The target is a uracil DNA glycosylase superfamily protein from Spirosoma, possibly a single domain of it: MQEPFFEPWVGENYPSQAPKILVLGESHYGKPEWYTPAFTQYVVKDWALCQKGSSPFFTKIAKILLGKPYEWISLEEEHKLWNRVAFYNYVQQFVGDGPRMRPTPEMWAEAEEALDYVIAQLTPDIVIVTGKELGYHVGTFEKKYTGPAKFCYWTHPSARAFKKEDAVKAFDEAKNNYAK

The starting nanobody, numbered sequentially along its chain, was: QVQLQESGGGLVQAGGSLRLSCAASERTFGIYAMGWFRQGPGKEREFAAAISWSGATTYYADSVKGRFTISRDNDKNTVYLQMNSLKPDDTAVYYCAASNSISLSRLVKDGKADYWGQGTQVTVSS

Computed backbone of the complex, before any changes:
Amino acid sequence: MQEPFFEPWVGENYPSQAPKILVLGESHYGKPEWYTPAFTQYVVKDWALCQKGSSPFFTKIAKILLGKPYEWISLEEEHKLWNRVAFYNYVQQFVGDGPRMRPTPEMWAEAEEALDYVIAQLTPDIVIVTGKELGYHVGTFEKKYTGPAKFCYWTHPSARAFKKEDAVKAFDEAKNNYAK
Amino acid sequence: QVQLQESGGGLVQAGGSLRLSCAASERTFGIYAMGWFRQGPGKEREFAAAISWSGATTYYADSVKGRFTISRDNDKNTVYLQMNSLKPDDTAVYYCAASNSISLSRLVKDGKADYWGQGTQVTVSS
Repeated sequence: MQEPFFEPWVGENYPSQAPKILVLGESHYGKPEWYTPAFTQYVVKDWALCQKGSSPFFTKIAKILLGKPYEWISLEEEHKLWNRVAFYNYVQQFVGDGPRMRPTPEMWAEAEEALDYVIAQLTPDIVIVTGKELGYHVGTFEKKYTGPAKFCYWTHPSARAFKKEDAVKAFDEAKNNYAK
Repeated sequence: QVQLQESGGGLVQAGGSLRLSCAASERTFGIYAMGWFRQGPGKEREFAAAISWSGATTYYADSVKGRFTISRDNDKNTVYLQMNSLKPDDTAVYYCAASNSISLSRLVKDGKADYWGQGTQVTVSS
């Protein structure tokens, strides 16, 4: 198993959760001087813990996981959520300067080995997959996967096509399957 | 703050066994990869063994492979080192190490731990 280059975010309360939830994003974008194992830590602190600002990606996820998809949530509530879950981006290299650049086939293959390692180490009960192209690649992994984790597939939370109702339904189904 | 406390060191005859324990403080969050390092007289601190958070992956220095076994109990936030077939060359201060990273290779290769214990003396007499 190959370890991920970007250290996954693991909330300080993640180990005590039931279910343990891992959230997968797709890719980091950035400049070569930002390429460090700690980059995902900075992304979460800046945009999920709002040290630089808010992000619809992180806020929409937090609302759904808190059971408040249509409500305003406080910074304290969002911080508590992100301290309960793990997060990382599936692709283990910077794809380019921005989201119009797409991962290469080699990047997708590398990412699959890293996911296997992360699941083995973090033992999530539910894996939330955020994006259609990401979902295609993780779905291929899931077909070979024999462990107990339940996979929950969403459209990208920042996409126009994202519907909270669909994400809530998929998450409810994953929770029900976990509880069985 | 997380603090690591080693125990189980002492004096033992060559060929004997010891079991080291290392317990984290009552604050238990964020400890993932754990391991043992040792520093013999006049030597630099060296890697001995490491274990991933899940326990699924272990790694050993060549000098201890087959004789030492690392294990952990996450309910107690404790890592153990079972040391068998001890030799005088195993005489060292043994340090517990823990990391906020799930990366075992960073702990093993670079000795990059976020927390270190105070050490426990193991002395192997001939």

All structures and binding effects here were computed rather than measured, and may be mistaken.

The first variant made the replacement S52->N in CDR2 of the starting nanobody, which served as the template, the best design so far. Predicted affinity was lower. The serine had hydrogen-bonded to Q121 on a target helix. Asparagine's larger amide may not have suited that spacing, but the variant could not be placed reliably on the target.

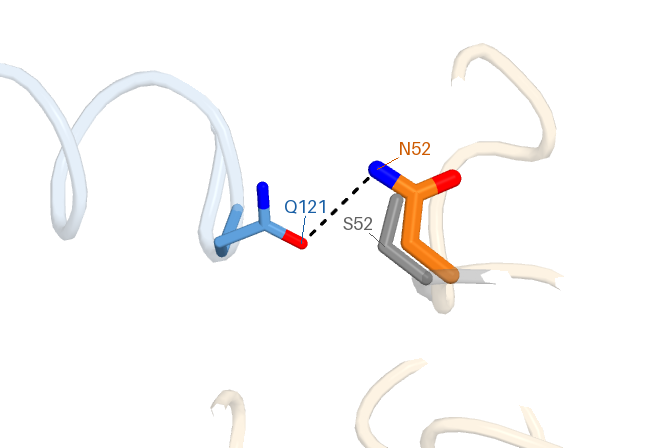
S52->N beside target Q121, with the old side chain in gray, the new one in orange and target residues in blue. Only one of the repeated predictions is pictured each time, with dashes for its possible hydrogen bonds; the text goes by what most predictions agree on, which may be fewer bonds.

S54->G/S105->T was predicted to weaken binding. In CDR2, S54 had lain against target Q121 and hydrogen-bonded to the backbone of A120, while S105 in CDR3 had bonded to target E3 through both backbone and side chain. Glycine loosens a loop and threonine adds a branch beside the hydroxyl. The modelled complex was too uncertain to show which mattered.

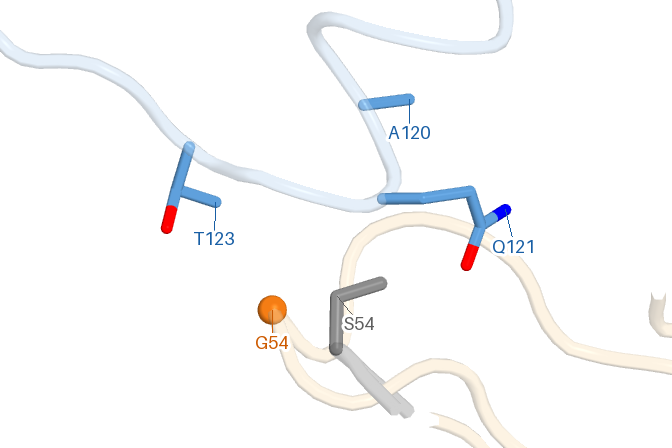
S54->G with target A120, Q121 and T123.

With L104->T in CDR3, computed binding went down. The leucine's contribution had been a backbone hydrogen bond to target E3, which threonine could also make in principle. No dependable structure emerged, and the contacts did not explain the loss.

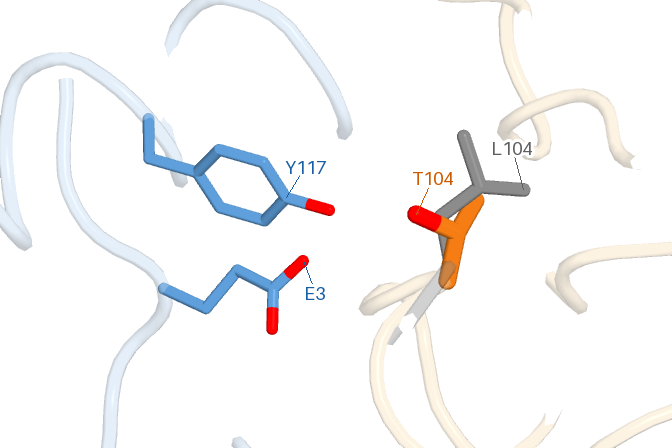
L104->T with target E3 and Y117.

F29->Y/I102->H lowered predicted affinity. F29 in CDR1 had rested against target E12. I102 in CDR3 had nestled among target P8, Y117 and Q121, with backbone bonds to E7 and Y117. A polar imidazole may have been a poor match for that largely nonpolar niche, although the binding geometry was unresolved and the tyrosine could have contributed.

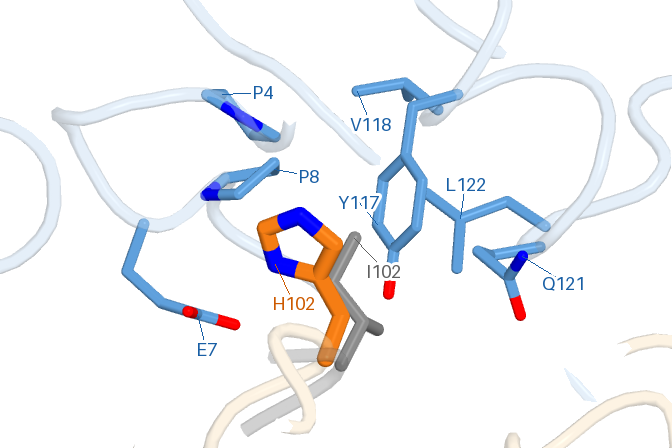
I102->H, laid onto the template's pose, with target P8, Y117, V118, Q121 and L122.

S54->A left computed binding essentially unchanged, and the template was retained. Alanine gave up the hydrogen bond to the target's A120 backbone and only grazed A120, Q121 and T123. The serine hydroxyl therefore seemed dispensable here, perhaps because water could replace it.

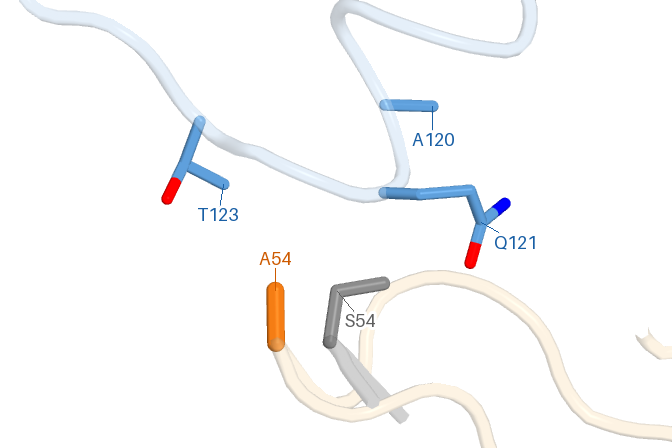
S54->A with target A120, Q121 and T123.

S105->R was predicted to strengthen binding greatly and became the template. Where serine had only hydrogen-bonded to target E3, arginine formed a salt bridge with it, lay along E3 and F5, and bonded to the backbone of P4 and F5. A long, positive side chain with several hydrogen-bond donors plausibly suited this acidic loop.

The nanobody also resettled. Its Y32 reached target L122, W53 gained a backbone bond to Q121 while leaving P15, and S54 traded its bond to A120 for close contact. S52 lost its bond to Q121. Some of the gain may have come from this rearrangement.

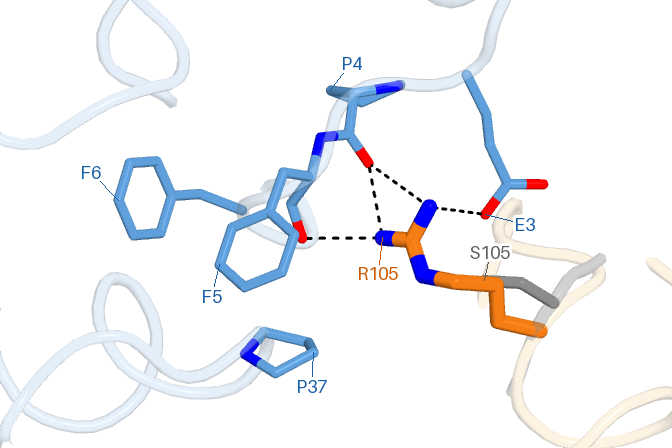
S105->R, with the old binder laid onto the new pose, beside target E3, P4, F5, F6 and P37.

Computed binding fell with Y32->W in CDR1. Tyrosine had covered the nonpolar target residues V10 and L122, whereas tryptophan made no lasting contact, suggesting that the larger ring did not fit. The nanobody moved, bringing its I31 against V10. S52 and S54 recovered their original hydrogen bonds, but the backbone bonds from W53 and S54 to target Q121 were lost.

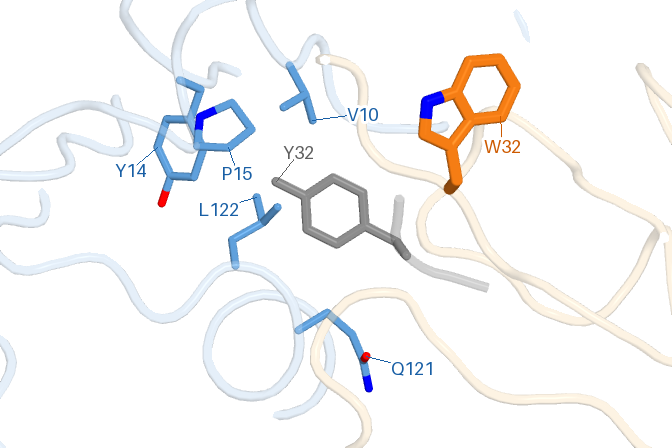
Y32->W with target V10, Y14, P15, Q121 and L122.

For S103->G/R105->S, predicted affinity was much lower. S103 in CDR3 had bonded to target E3 and touched E7, while glycine merely brushed E3 and Y117. Serine at 105 kept a hydrogen bond to E3 but lost the salt bridge and the hold on P4 and F5. The nanobody changed position, and its Y32 left target L122. Both replacements reduced contact with the same target loop, so neither could be singled out.

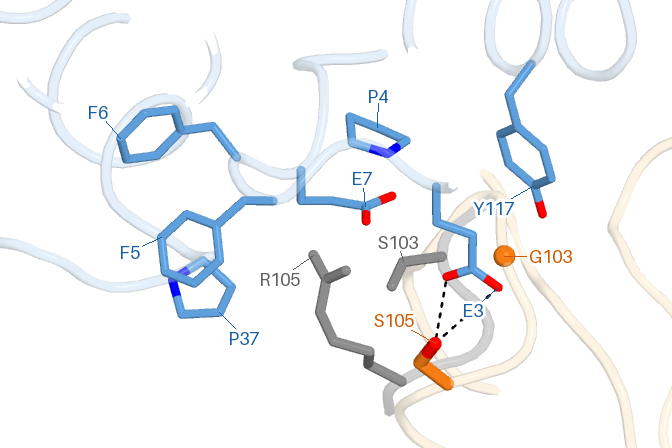
S103->G/R105->S with target E3, P4, F5, E7 and Y117.

I102->L was predicted to weaken binding sharply. In the template, isoleucine filled the space among target P8, Y117, V118, Q121 and L122, with a backbone bond to Y117. The leucine variant had no trustworthy placement. Because the two residues share size and hydrophobicity, the result suggested that shape mattered, particularly isoleucine's branch close to the backbone.

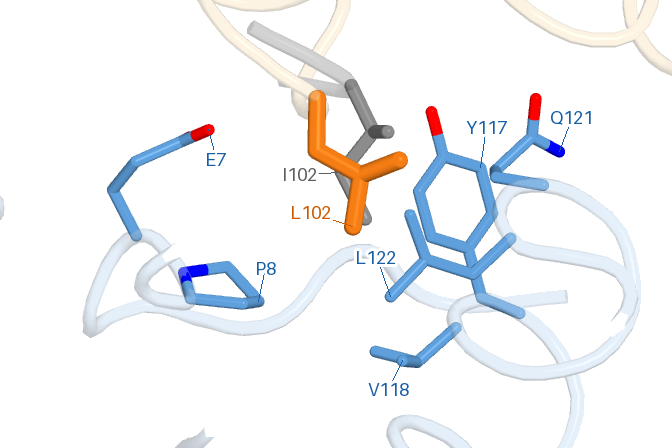
I102->L with target E7, P8, Y117, V118, Q121 and L122.

Computed binding rose steeply with W53->K in CDR2, and this variant became the template. Lysine lay against target Q121 and kept the backbone bond to it, just as tryptophan had, so the contacts did not explain the gain. A flexible, charged side chain may simply have been easier to accommodate than a bulky indole.

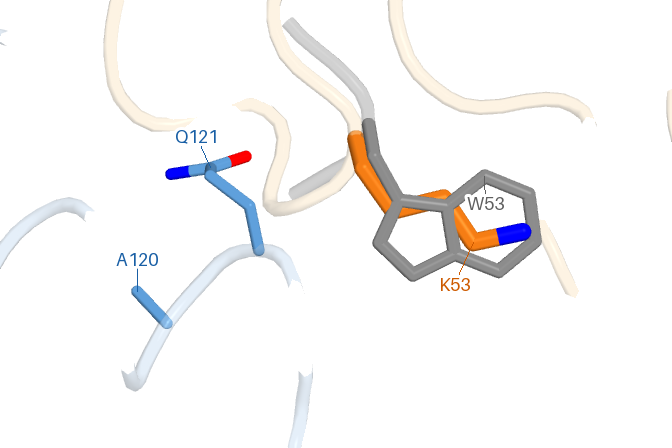
W53->K with target A120 and Q121.

L104->R/R105->H gave a far lower predicted affinity. L104 had supplied a backbone bond to target E3, and R105 had engaged E3, P4 and F5. Histidine is shorter than arginine and mostly uncharged, and a positive charge one position earlier apparently did not compensate. With no credible model of the complex, the two effects could not be separated.

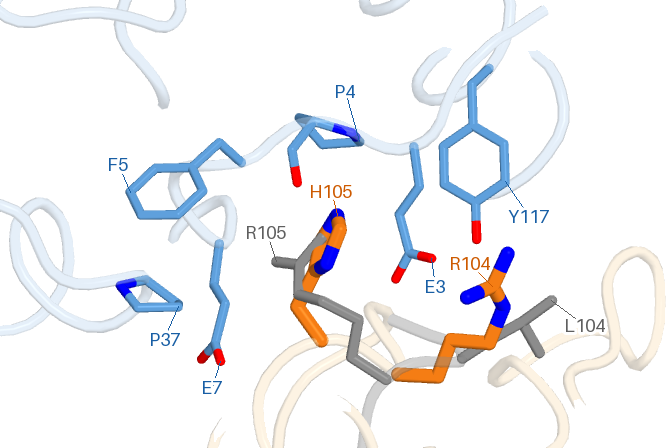
L104->R/R105->H with target E3, P4, F5, E7, P37 and Y117.

After F29->S/R105->S, predicted affinity was about the same, and the template stayed. Phenylalanine and serine at 29 both only skimmed target P15. Serine at 105 exchanged arginine's broader contacts for backbone and side-chain bonds to target E3. Given arginine's earlier gain, this was surprising. Either S29 offset a loss, or arginine mattered less once K53 was present.

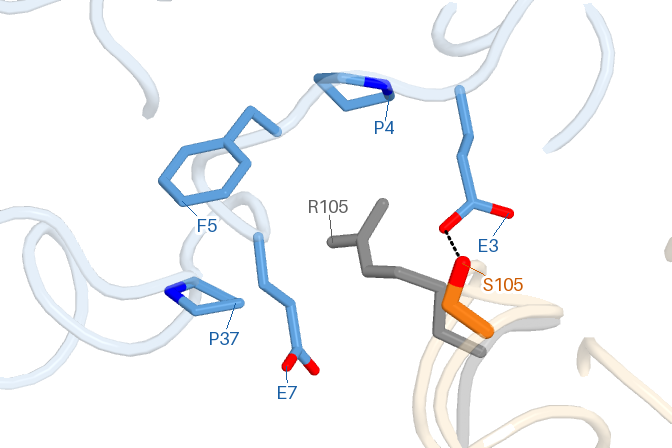
R105->S with target E3, P4, F5, E7 and P37.

A56->D/S103->T was predicted to strengthen binding, and both replacements entered the template. In CDR2, A56 had made no consistent contact, and aspartate only just reached target M1. At 103, serine's bond to target E3 gave way to a threonine that bonded to E7 and fitted against E3, P4 and E7. Its added methyl plausibly improved packing, though neither replacement was tested alone.

Elsewhere, the nanobody's Y32 regained target V10 and T57 met Y117. R105 stopped lying along E3 and formed a salt bridge with E7, while its neighbour R106 lost one.

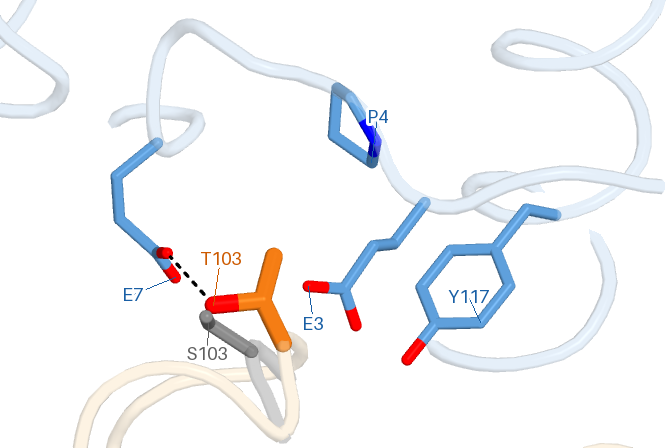
S103->T with target E3, P4, E7 and Y117.

Y32->T/I102->Y sent computed binding far down. Y32 had spanned target V10 and L122, and I102 had occupied the adjoining niche by P8, Y117 and V118. Threonine was probably too short for the first role and tyrosine too large for the second, but the variant's placement was too doubtful to confirm either.

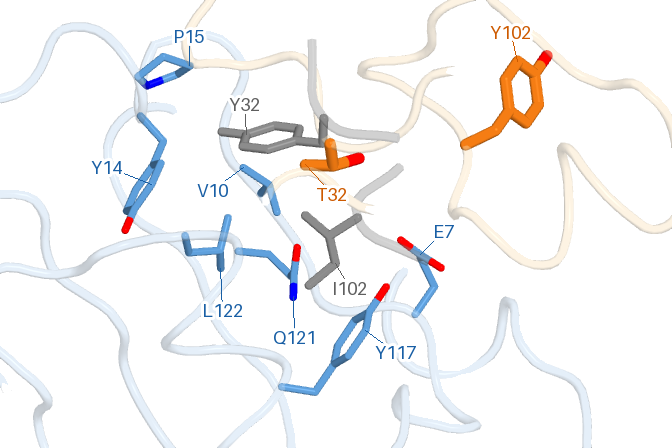
Y32->T/I102->Y, laid onto the template's pose, with target V10, Y117, Q121 and L122.

Predicted affinity dropped heavily with T103->K. Threonine had fitted against target E3, P4 and E7 and bonded to E7, whereas lysine made only glancing contact with E7. The nanobody was displaced, and its F29, Y32 and S52 lost contact with target P15, V10 and Y117, respectively. Despite the nearby glutamates, fit appeared to matter more here than complementary charge.

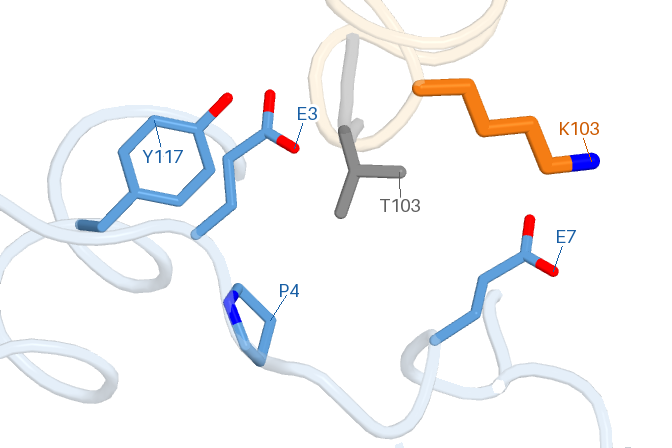
T103->K with target E3, P4, E7 and Y117.

T103->F/R105->S was predicted to weaken binding. Phenylalanine spread along the target loop from E3 to P8 but could not keep threonine's hydrogen bond to E7. Serine at 105 bonded to target E3, giving up arginine's salt bridge with E7 and its contacts with P4, F5 and P37. The nanobody's S52 and T57 also left target Y117. The wider aromatic contact apparently did not offset these combined losses.

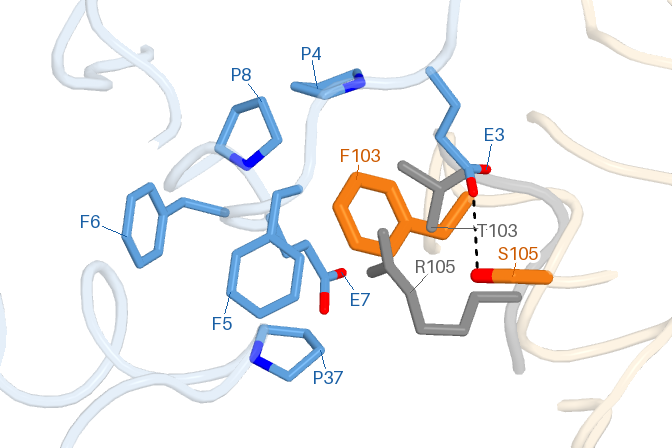
T103->F/R105->S with target E3, P4, F5, F6, E7, P8 and P37.

The best design overall carried W53->K/A56->D/S103->T/S105->R. It had a confidently modelled interface and a far higher predicted affinity than the starting nanobody. Its sequence was: QVQLQESGGGLVQAGGSLRLSCAASERTFGIYAMGWFRQGPGKEREFAAAISKSGDTTYYADSVKGRFTISRDNDKNTVYLQMNSLKPDDTAVYYCAASNSITLRRLVKDGKADYWGQGTQVTVSS

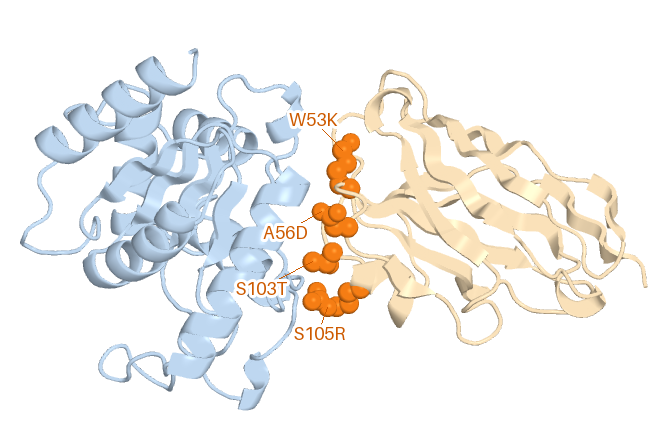
The final complex, with the target in pale blue, the nanobody in pale orange and the side chains that differ from the start as orange spheres.

The predictions favored a binder that bridged the target's acidic N-terminal loop and the helix running through Y117 to L122, mainly with CDR3. Isoleucine at binder position 102 sat between them, and every variant replacing it did worse, even the one with leucine. Position 103 did best with a small hydroxyl side chain, ending as a threonine bonded to target E7. L104 held target E3 through its backbone and was best left alone, as was S52, while S101 bonded to E7 in both the starting and final designs. Arginine at 105 was favored for reaching the loop's backbone and glutamates, although serine matched it in one combination.

Around this core, the predictions favored tyrosine at binder position 32 over target V10 and L122, and lysine rather than tryptophan at 53 beside Q121. Position 54 accepted serine or alanine, position 29 appeared tolerant of serine, and the value of D56 alone remained unknown. The changes to avoid were reshaping I102, enlarging Y32, and putting lysine at 103 merely because acidic target residues lay nearby.